# Side-chain replacements in a minibinder against rat CEACAM3

The surface covered by this binder lay on the Ig-like V-type domain of the rat cell adhesion molecule CEACAM3. It spanned several strands, their neighbouring loops and a short helical stretch, and it mixed arginines and small polar residues with aliphatic and aromatic side chains.

Target sequence: QLVIESVPPNVVEGGDVLLLVHNMPENLQSFSWYKGVAIVNRHEISRNIIASNRSTLGPAHSGRETIYSNGSLLLHNATEEDNGLYTLWTVNRHSETQGIHVHIHIYK

Starting minibinder, 76 residues: MVIRIVEIEGRRYRIRLEADEGAPEDDPITQVFAGPAGASEDEDVFLPLAVGRPEDFTEEYLLRAAASYRRHMAQQ

Folding the sequences together gives this model.
């Protein structure tokens, strides 16, 4: 089952944090990352279309994120504004959707 | 980009259809976004991809897309 691990679990301000995705399904048509729990366009960090091998940056993309093909998100130079929930949104080839939340914990 | 408005139970929804520029010419893909008709596109939700070009989708498809958006919002 799809699981997301924050590495490290608590990140010092200025450090990097990896939202590491485990067991990403192989039958996805797309996956997207959102800042927060609502999967609306203004919160979109990236939209990744597997069928066409295409990535689009969303309005919430800070310029400090790297998105990997397995779905993992690396955030560079974390700030206090990065603290909070993030959502990975997946759509498989049968149009079934799944949202997984993970928290980035920032401290001084 | 193609914008259509459809109505379900007296509520109007905007379906925004954008060609996926990376899709092959002979296997076109459309990215589908939905939201309330009067709301900013910033409130749109990204729905499952559709096979075809934005201008070719029927009203029947658009109603199904709006219904899918309604189901998604009911789950939040």
């Amino acid at each position: 089952q799809l699981v997301i691990e924050s590495v490290p679990p608590n990140v010092v301000e200025g450090g990097d944090v990896l939202l590491l995705v485990h067991n990403m399904p192989e039958n996805l048509q797309s996956f997207s990352w959102y800042k927060g729990v609502a999967i609306v366009n203004r919160h979109e960090i990236s939209r990744n279309i597997i069928a066409s091998n295409r990535s689009t940056l969303g309005p919430a993309h800070s310029g400090r994120e790297t998105i990997y093909s397995n779905g993992s998100l690396l955030l560079h130079n974390a700030t206090e504004e990065d603290n909070g929930l993030y959502t990975l949104w997946t759509v498989n080839r049968h149009s079934e959707t799944q949202g997984i939340h993970v928290h980035i914990h920032i401290y001084k | 980009m193609v914008i259509r408005i459809v109505e379900i139970e007296g509520r109007r929804y905007r379906i925004r259809l954008e060609a996926d520029e990376g899709a092959p010419e002979d296997d076109p893909i459309t990215q589908v976004f939905a939201g309330p008709a009067g709301a900013s596109e910033d409130e749109d939700v990204f729905l499952p991809l559709a096979v075809g070009r934005p201008e070719d989708f029927t009203e029947e498809y658009l109603l199904r897309a709006a219904a899918s958006y309604r189901r998604h919002m009911a789950q939040q």

All structures and binding effects described here were computed, and none was measured. Each candidate was made from the best design so far and compared with it.

## D20N

The first candidate carried D20N, and its predicted affinity was lower. Asp20, in a binder loop, had formed a hydrogen bond with the target's Ser52. Asparagine keeps the size of aspartate and can still form hydrogen bonds, so the lost negative charge was a plausible cause, although the candidate could not be placed reliably on the target. The starting design was kept.

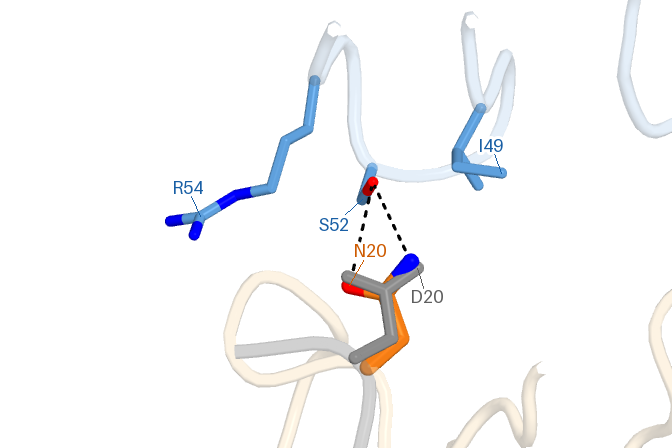
D20N is shown with the old side chain in gray, the new one in orange, and target residues Ile49, Ser52 and Arg54 in blue. Here and below, any dashes link polar atoms that lie close in one sampled model; the description keeps to bonds found in a majority of the models.

## Q31E

Q31E, in the binder's third strand, was predicted to strengthen binding. Gln31 had hydrogen-bonded to the target's Arg47 and rested against its Ile49. Glu31 kept the Ile49 contact and formed a salt bridge with Arg47. Because the two side chains have nearly the same shape, the gain probably came from pairing a negative charge with the arginine. This candidate became the best design so far.

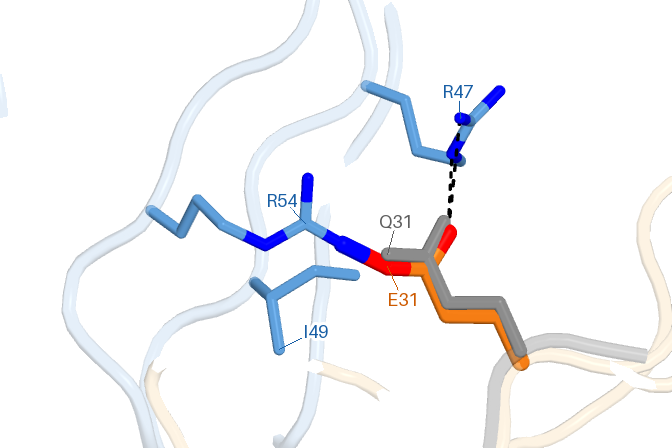
Q31E is shown with target residues Arg47, Ile49 and Arg54.

## D20N with Glu31 present

When D20N was applied to the new design, the modelled interaction got weaker. Here the binder's Asp20 had made a salt bridge with target Arg54 as well as its hydrogen bond to Ser52. No dependable structure emerged for the candidate, but a neutral amide cannot form that bridge, which supported the charge explanation. Asp20 stayed.

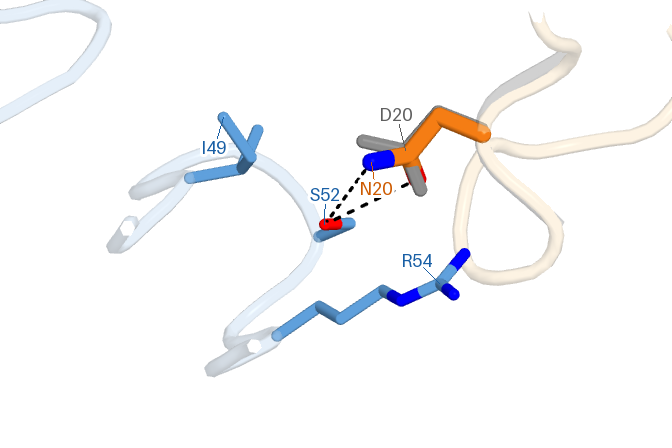
D20N appears beside the target's Ile49, Ser52 and Arg54.

## D20F

With D20F at the same loop position, predicted affinity was much lower. A phenyl ring can reproduce neither the hydrogen bond to target Ser52 nor the salt bridge to Arg54, and its bulk may have fitted this polar site poorly. The bound arrangement was uncertain, and the replacement was dropped.

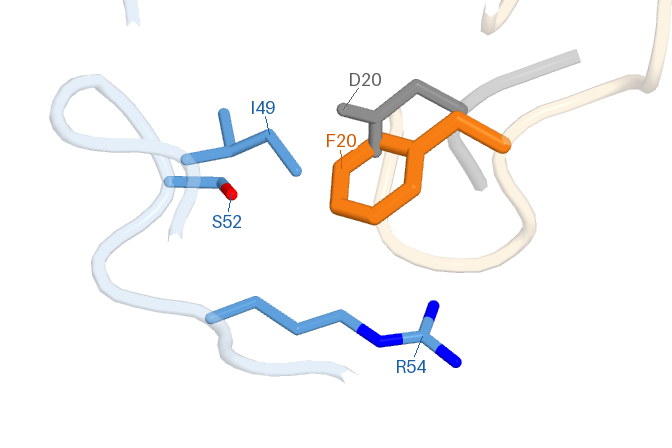
D20F is drawn with target residues Ile49, Ser52 and Arg54.

## D44V and L49S

Two loop replacements, D44V and L49S, were together predicted to weaken binding greatly. The binder's Asp44 had shared a backbone-to-backbone hydrogen bond with target Asn41. Its Leu49 had lain against target Gln29 and Ile49 while also making a backbone hydrogen bond to Gln29.

Serine offers little nonpolar surface, and a branched valine can alter the shape a loop prefers. Either effect could have mattered, but the candidate had no trustworthy bound model and the replacements were not separated. Neither was kept.

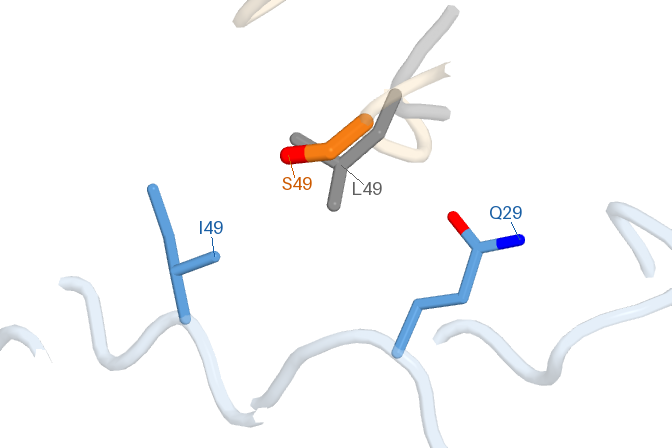
L49S is shown with the target's Gln29 and Ile49.

## F46L

F46L made the modelled interaction much weaker. Phe46, in a binder loop, had packed against target Arg47 and Ile49. A flat aromatic ring suits such a site because it can lie along an arginine while covering an aliphatic neighbour. Leucine's position could not be established, but the result suggested that a smaller hydrophobic side chain was not enough. Phe46 was retained.

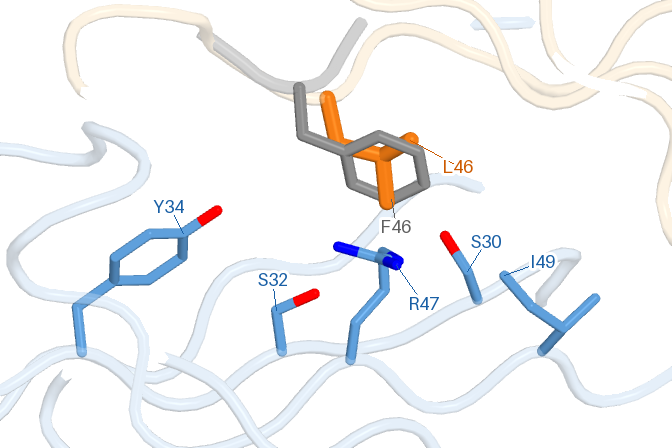
F46L appears among target residues Ser30, Ser32, Tyr34, Arg47 and Ile49.

## G22N and I29L

The candidate combining G22N and I29L, both in binder loops, had much higher predicted affinity. Gly22 had only grazed target Ser52 and Arg54. Asn22 packed against both and formed hydrogen bonds to the backbone of Ser52 and Asn53.

Less changed at binder position 29, where isoleucine had brushed target Ala51 and leucine lightly touched Ala51 and Ser52. Elsewhere, the binder's Glu31 lost its contact with target Ile49. The contacts pointed to Asn22, whose amide suits exposed backbone groups, but this comparison alone could not divide the credit. Both replacements were carried forward.

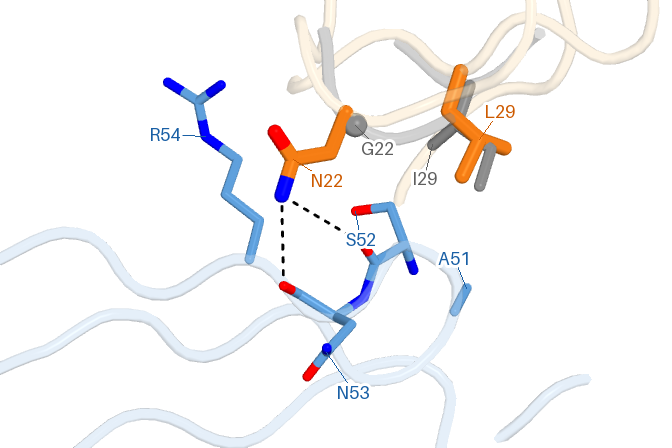
G22N and I29L are shown with target residues Ala51, Ser52, Asn53 and Arg54.

## R16K

R16K, in the binder's second strand, was predicted to weaken binding sharply. Arg16 had made no steady contact with the target, and the lysine candidate lacked a reliable placement, so the contacts did not explain the result. An effect on the binder's own fold was possible. Arg16 remained.

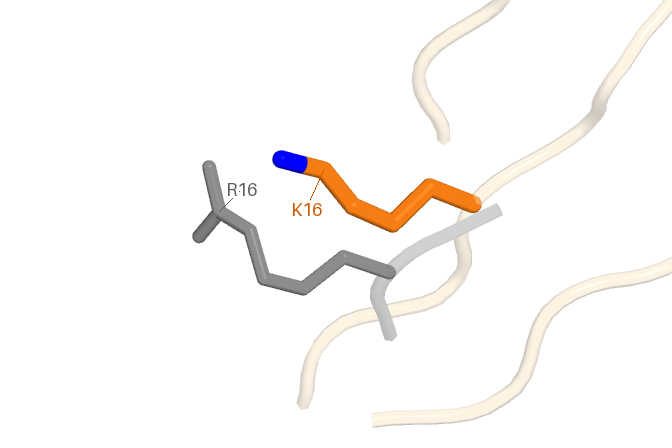
R16K is shown with no target residue close enough to be drawn.

## D20N with Asn22 and Leu29 present

In this background, D20N gave a much lower predicted affinity. The binder's Asp20 had still engaged target Ser52 through a hydrogen bond and Arg54 through a salt bridge, whereas the candidate's interface was poorly defined. The hydrogen bonds available from the binder's Asn22 apparently could not substitute for the charge, and Asp20 was kept again.

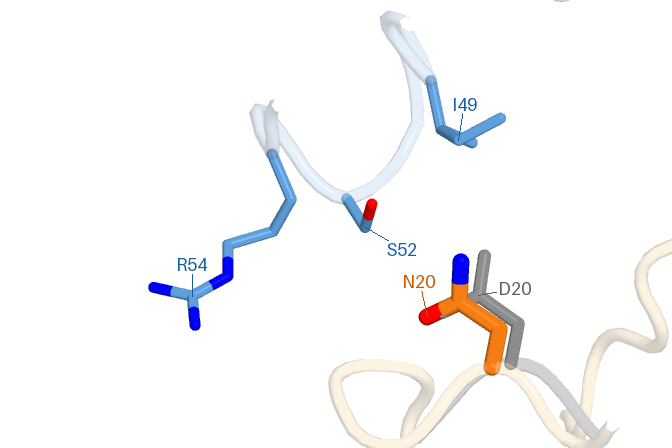
The close-up shows D20N with target residues Ile49, Ser52 and Arg54.

## E43D

The modelled interaction got much weaker with E43D. Glu43, in a binder loop, had both lain against target Arg42 and formed a salt bridge with it. Aspartate has the same charge but is one methylene group shorter. It may therefore have lacked the necessary reach, though there was no secure structure to confirm this. The replacement was discarded.

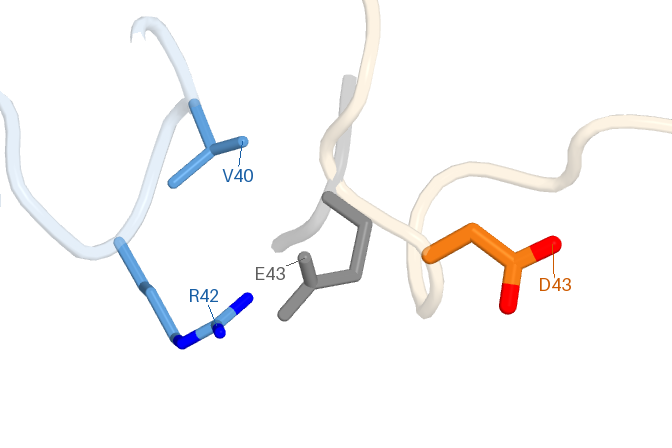
E43D is drawn beside the target's Val40 and Arg42.

## L49V

L49V left predicted affinity about the same, although the binder shifted on the target. The binder's Leu49 had packed against target Gln29 and Ile49, with a backbone hydrogen bond to Gln29. Val49 instead made a backbone hydrogen bond to target Ser95.

In the shifted position, the binder's Leu47 reached target Ile39 and Trp89, and its Glu31 regained target Ile49. Meanwhile, the binder's Asn22 lost its packing on target Ser52 and its hydrogen bonds to the Ser52 and Asn53 backbone. Gains and losses appeared to cancel, and the best design so far kept Leu49.

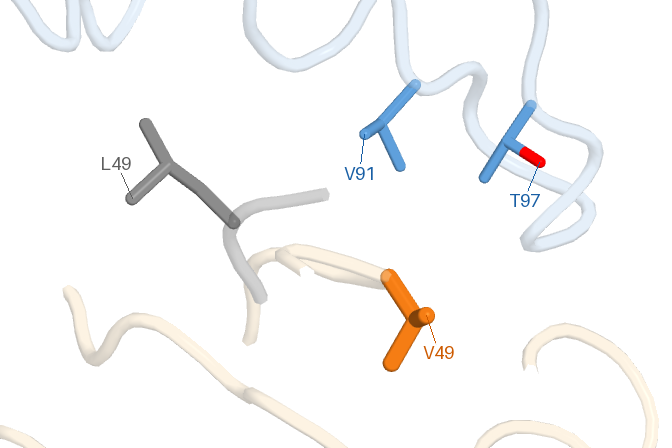
L49V is shown with target residues Val91 and Thr97, with the old binder laid onto the new pose.

## L49Y

For L49Y, predicted affinity was much lower. The binder's leucine had fitted against target Gln29 and Ile49, but no convincing complex was obtained with tyrosine. Since the smaller valine had been tolerated through a shift, a large ring with a polar tip may have been harder to accommodate. Leu49 stayed.

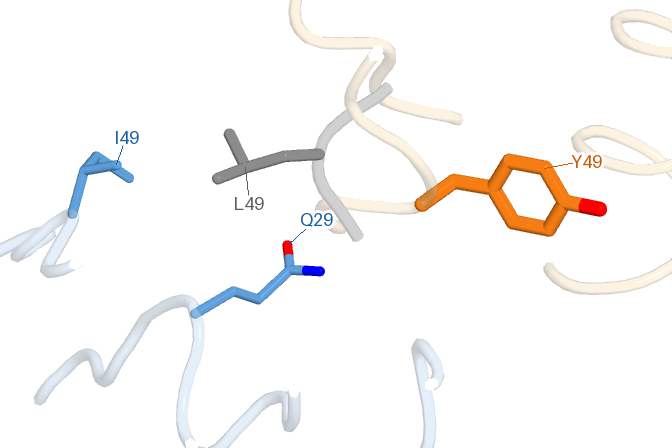
L49Y is shown with target residues Gln29 and Ile49, with the variant laid onto the earlier design's pose.

## N22G

N22G, which restored glycine while leaving Leu29 in place, was predicted to weaken binding greatly. Glycine has no side chain to hydrogen-bond with the backbone of target Ser52 and Asn53 or to rest against Ser52 and Arg54, and the candidate's placement became uncertain. This comparison isolated binder position 22 and indicated that Leu29 could not sustain the earlier gain without the asparagine. Asn22 was retained.

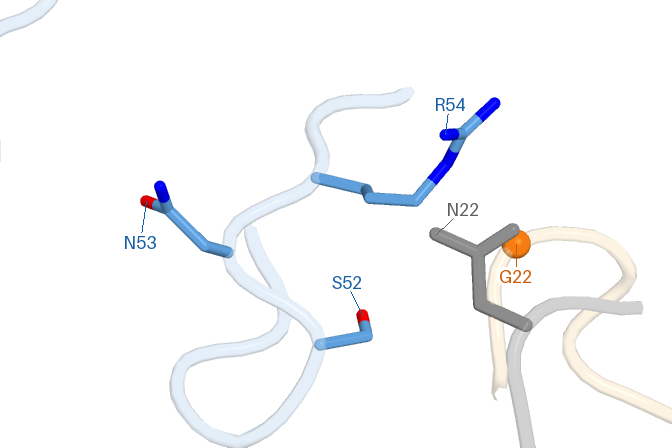
N22G appears with the target's Ser52, Asn53 and Arg54.

## E43D and H72V

Pairing E43D with H72V made the modelled interaction much weaker. The binder's Glu43 had held target Arg42 by packing and a salt bridge, while His72, in the binder's helix, had sat against target Ile39 and Trp89. The new contacts could not be assigned. E43D alone had already caused a large predicted loss, so this candidate said little about H72V. The pair was not adopted.

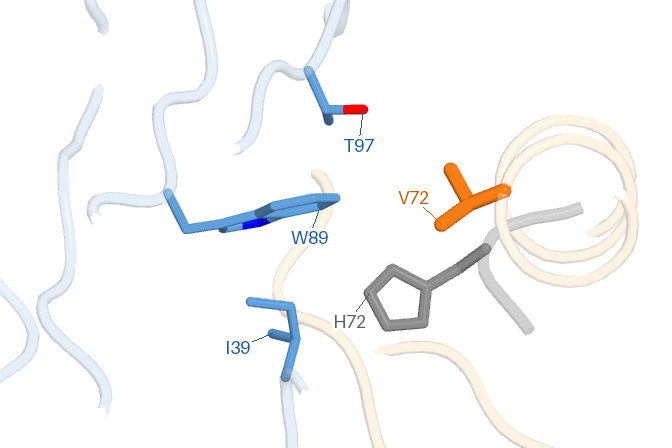
H72V is shown with target residues Ile39, Trp89 and Thr97.

## D42A

Predicted affinity was much lower after D42A. Asp42, in a binder loop, had made backbone-to-backbone hydrogen bonds with target Asn41 and Arg42 and had packed against Arg42. Alanine retains those backbone groups, yet the candidate found no well-defined position. The aspartate side chain may have shaped the loop or supplied useful charge near the arginine. Asp42 was kept.

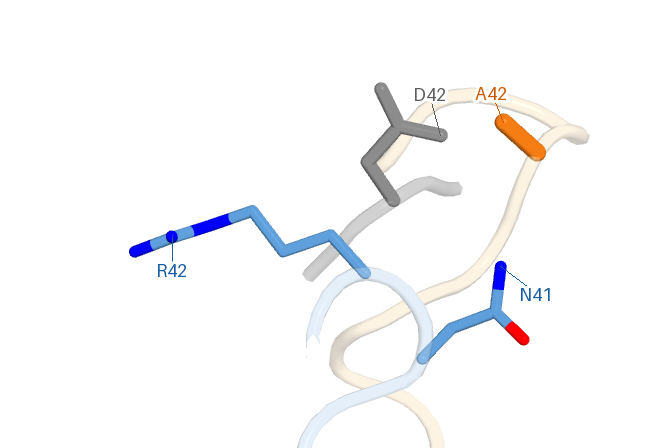
D42A is shown with target residues Asn41 and Arg42, with the variant laid onto the earlier design's pose.

## D20W and F46S

D20W together with F46S was predicted to weaken binding by a wide margin. Tryptophan removed the carboxylate that had engaged target Ser52 and Arg54, and serine removed the ring that had covered target Arg47 and Ile49. The resulting complex was too uncertain to interpret. The outcome agreed with earlier results at both binder positions, though each replacement's share was unknown, and both were dropped.

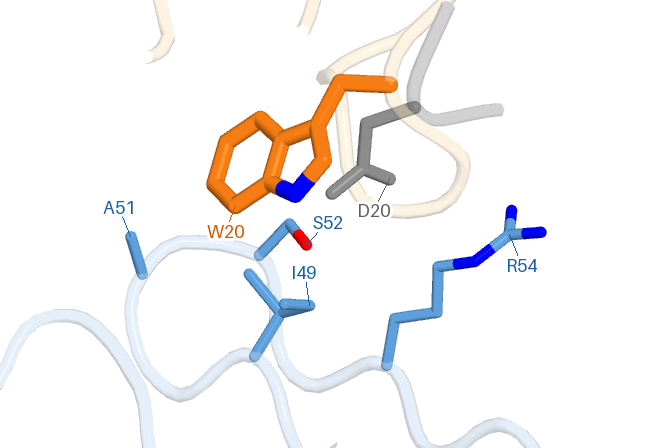
D20W is shown with target residues Ile49, Ala51, Ser52 and Arg54, with the variant laid onto the earlier design's pose.

## H72V

With H72V alone, the modelled interaction got stronger. The binder's His72 had touched target Ile39 and Trp89, whereas Val72 packed only against Trp89, and the binder's Val45 now met Ile39. The binder's Glu43 stopped packing against target Arg42 but kept the salt bridge.

A compact nonpolar side chain probably suited this hydrophobic patch better than a polar imidazole did. The result also suggested that E43D had driven the loss in the earlier pair. H72V was carried forward.

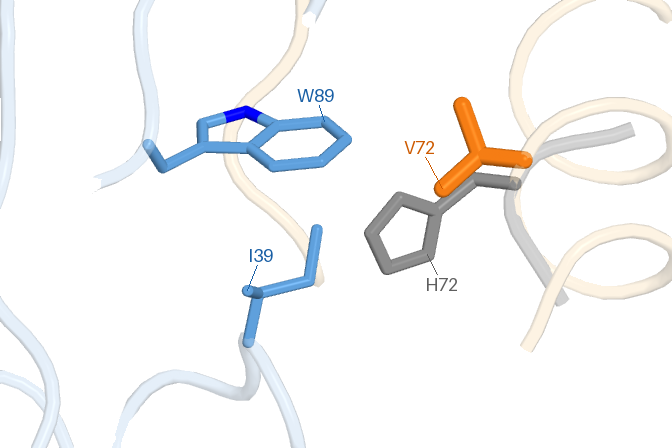
H72V is drawn beside the target's Ile39 and Trp89.

## The final design and what the predictions favored

The best design overall carried G22N, I29L, Q31E and H72V. Its interface was modelled with confidence, and its predicted affinity was much higher than that of the starting design.

Final sequence: MVIRIVEIEGRRYRIRLEADENAPEDDPLTEVFAGPAGASEDEDVFLPLAVGRPEDFTEEYLLRAAASYRRVMAQQ

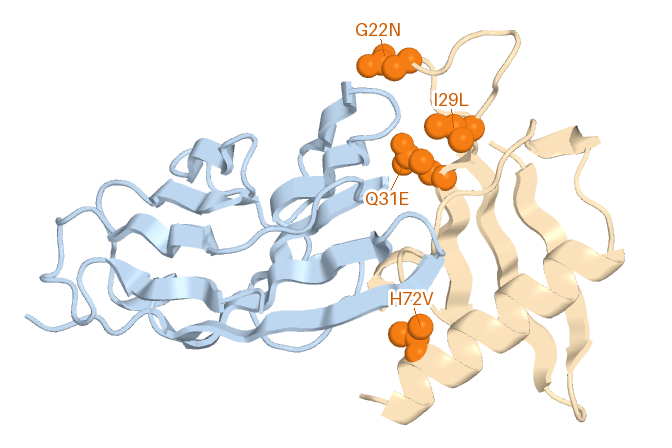
The whole final complex is shown with the target in pale blue, the binder in pale orange, and the side chains that differ from the start as orange spheres.

The predictions favored acidic binder residues facing the target's arginines. Glu31 bridged to both Arg47 and Arg54 in the final model, Asp20 hydrogen-bonded to Ser52 near Arg54, and Asp42 and Glu43 engaged Arg42. Backbone hydrogen bonds complemented these charges: the binder's Asn22 reached the main chain of target Ser52 and Asn53, while the loop holding its Asp42 and Asp44 paired with target Asn41 and Arg42.

For packing, they favored an aromatic ring at binder position 46, against target Arg47 and Ile49, and a small nonpolar side chain at position 72, against target Trp89. Binder position 49 accepted either leucine or valine, though in different poses.

The replacements to avoid, according to the predictions, were those that removed the charge at binder position 20 or 42, shortened Glu43, stripped away the side chain of Asn22 or the ring of Phe46, or put tyrosine at position 49. Keeping Arg16 was also favored, although it made no steady contact with the target.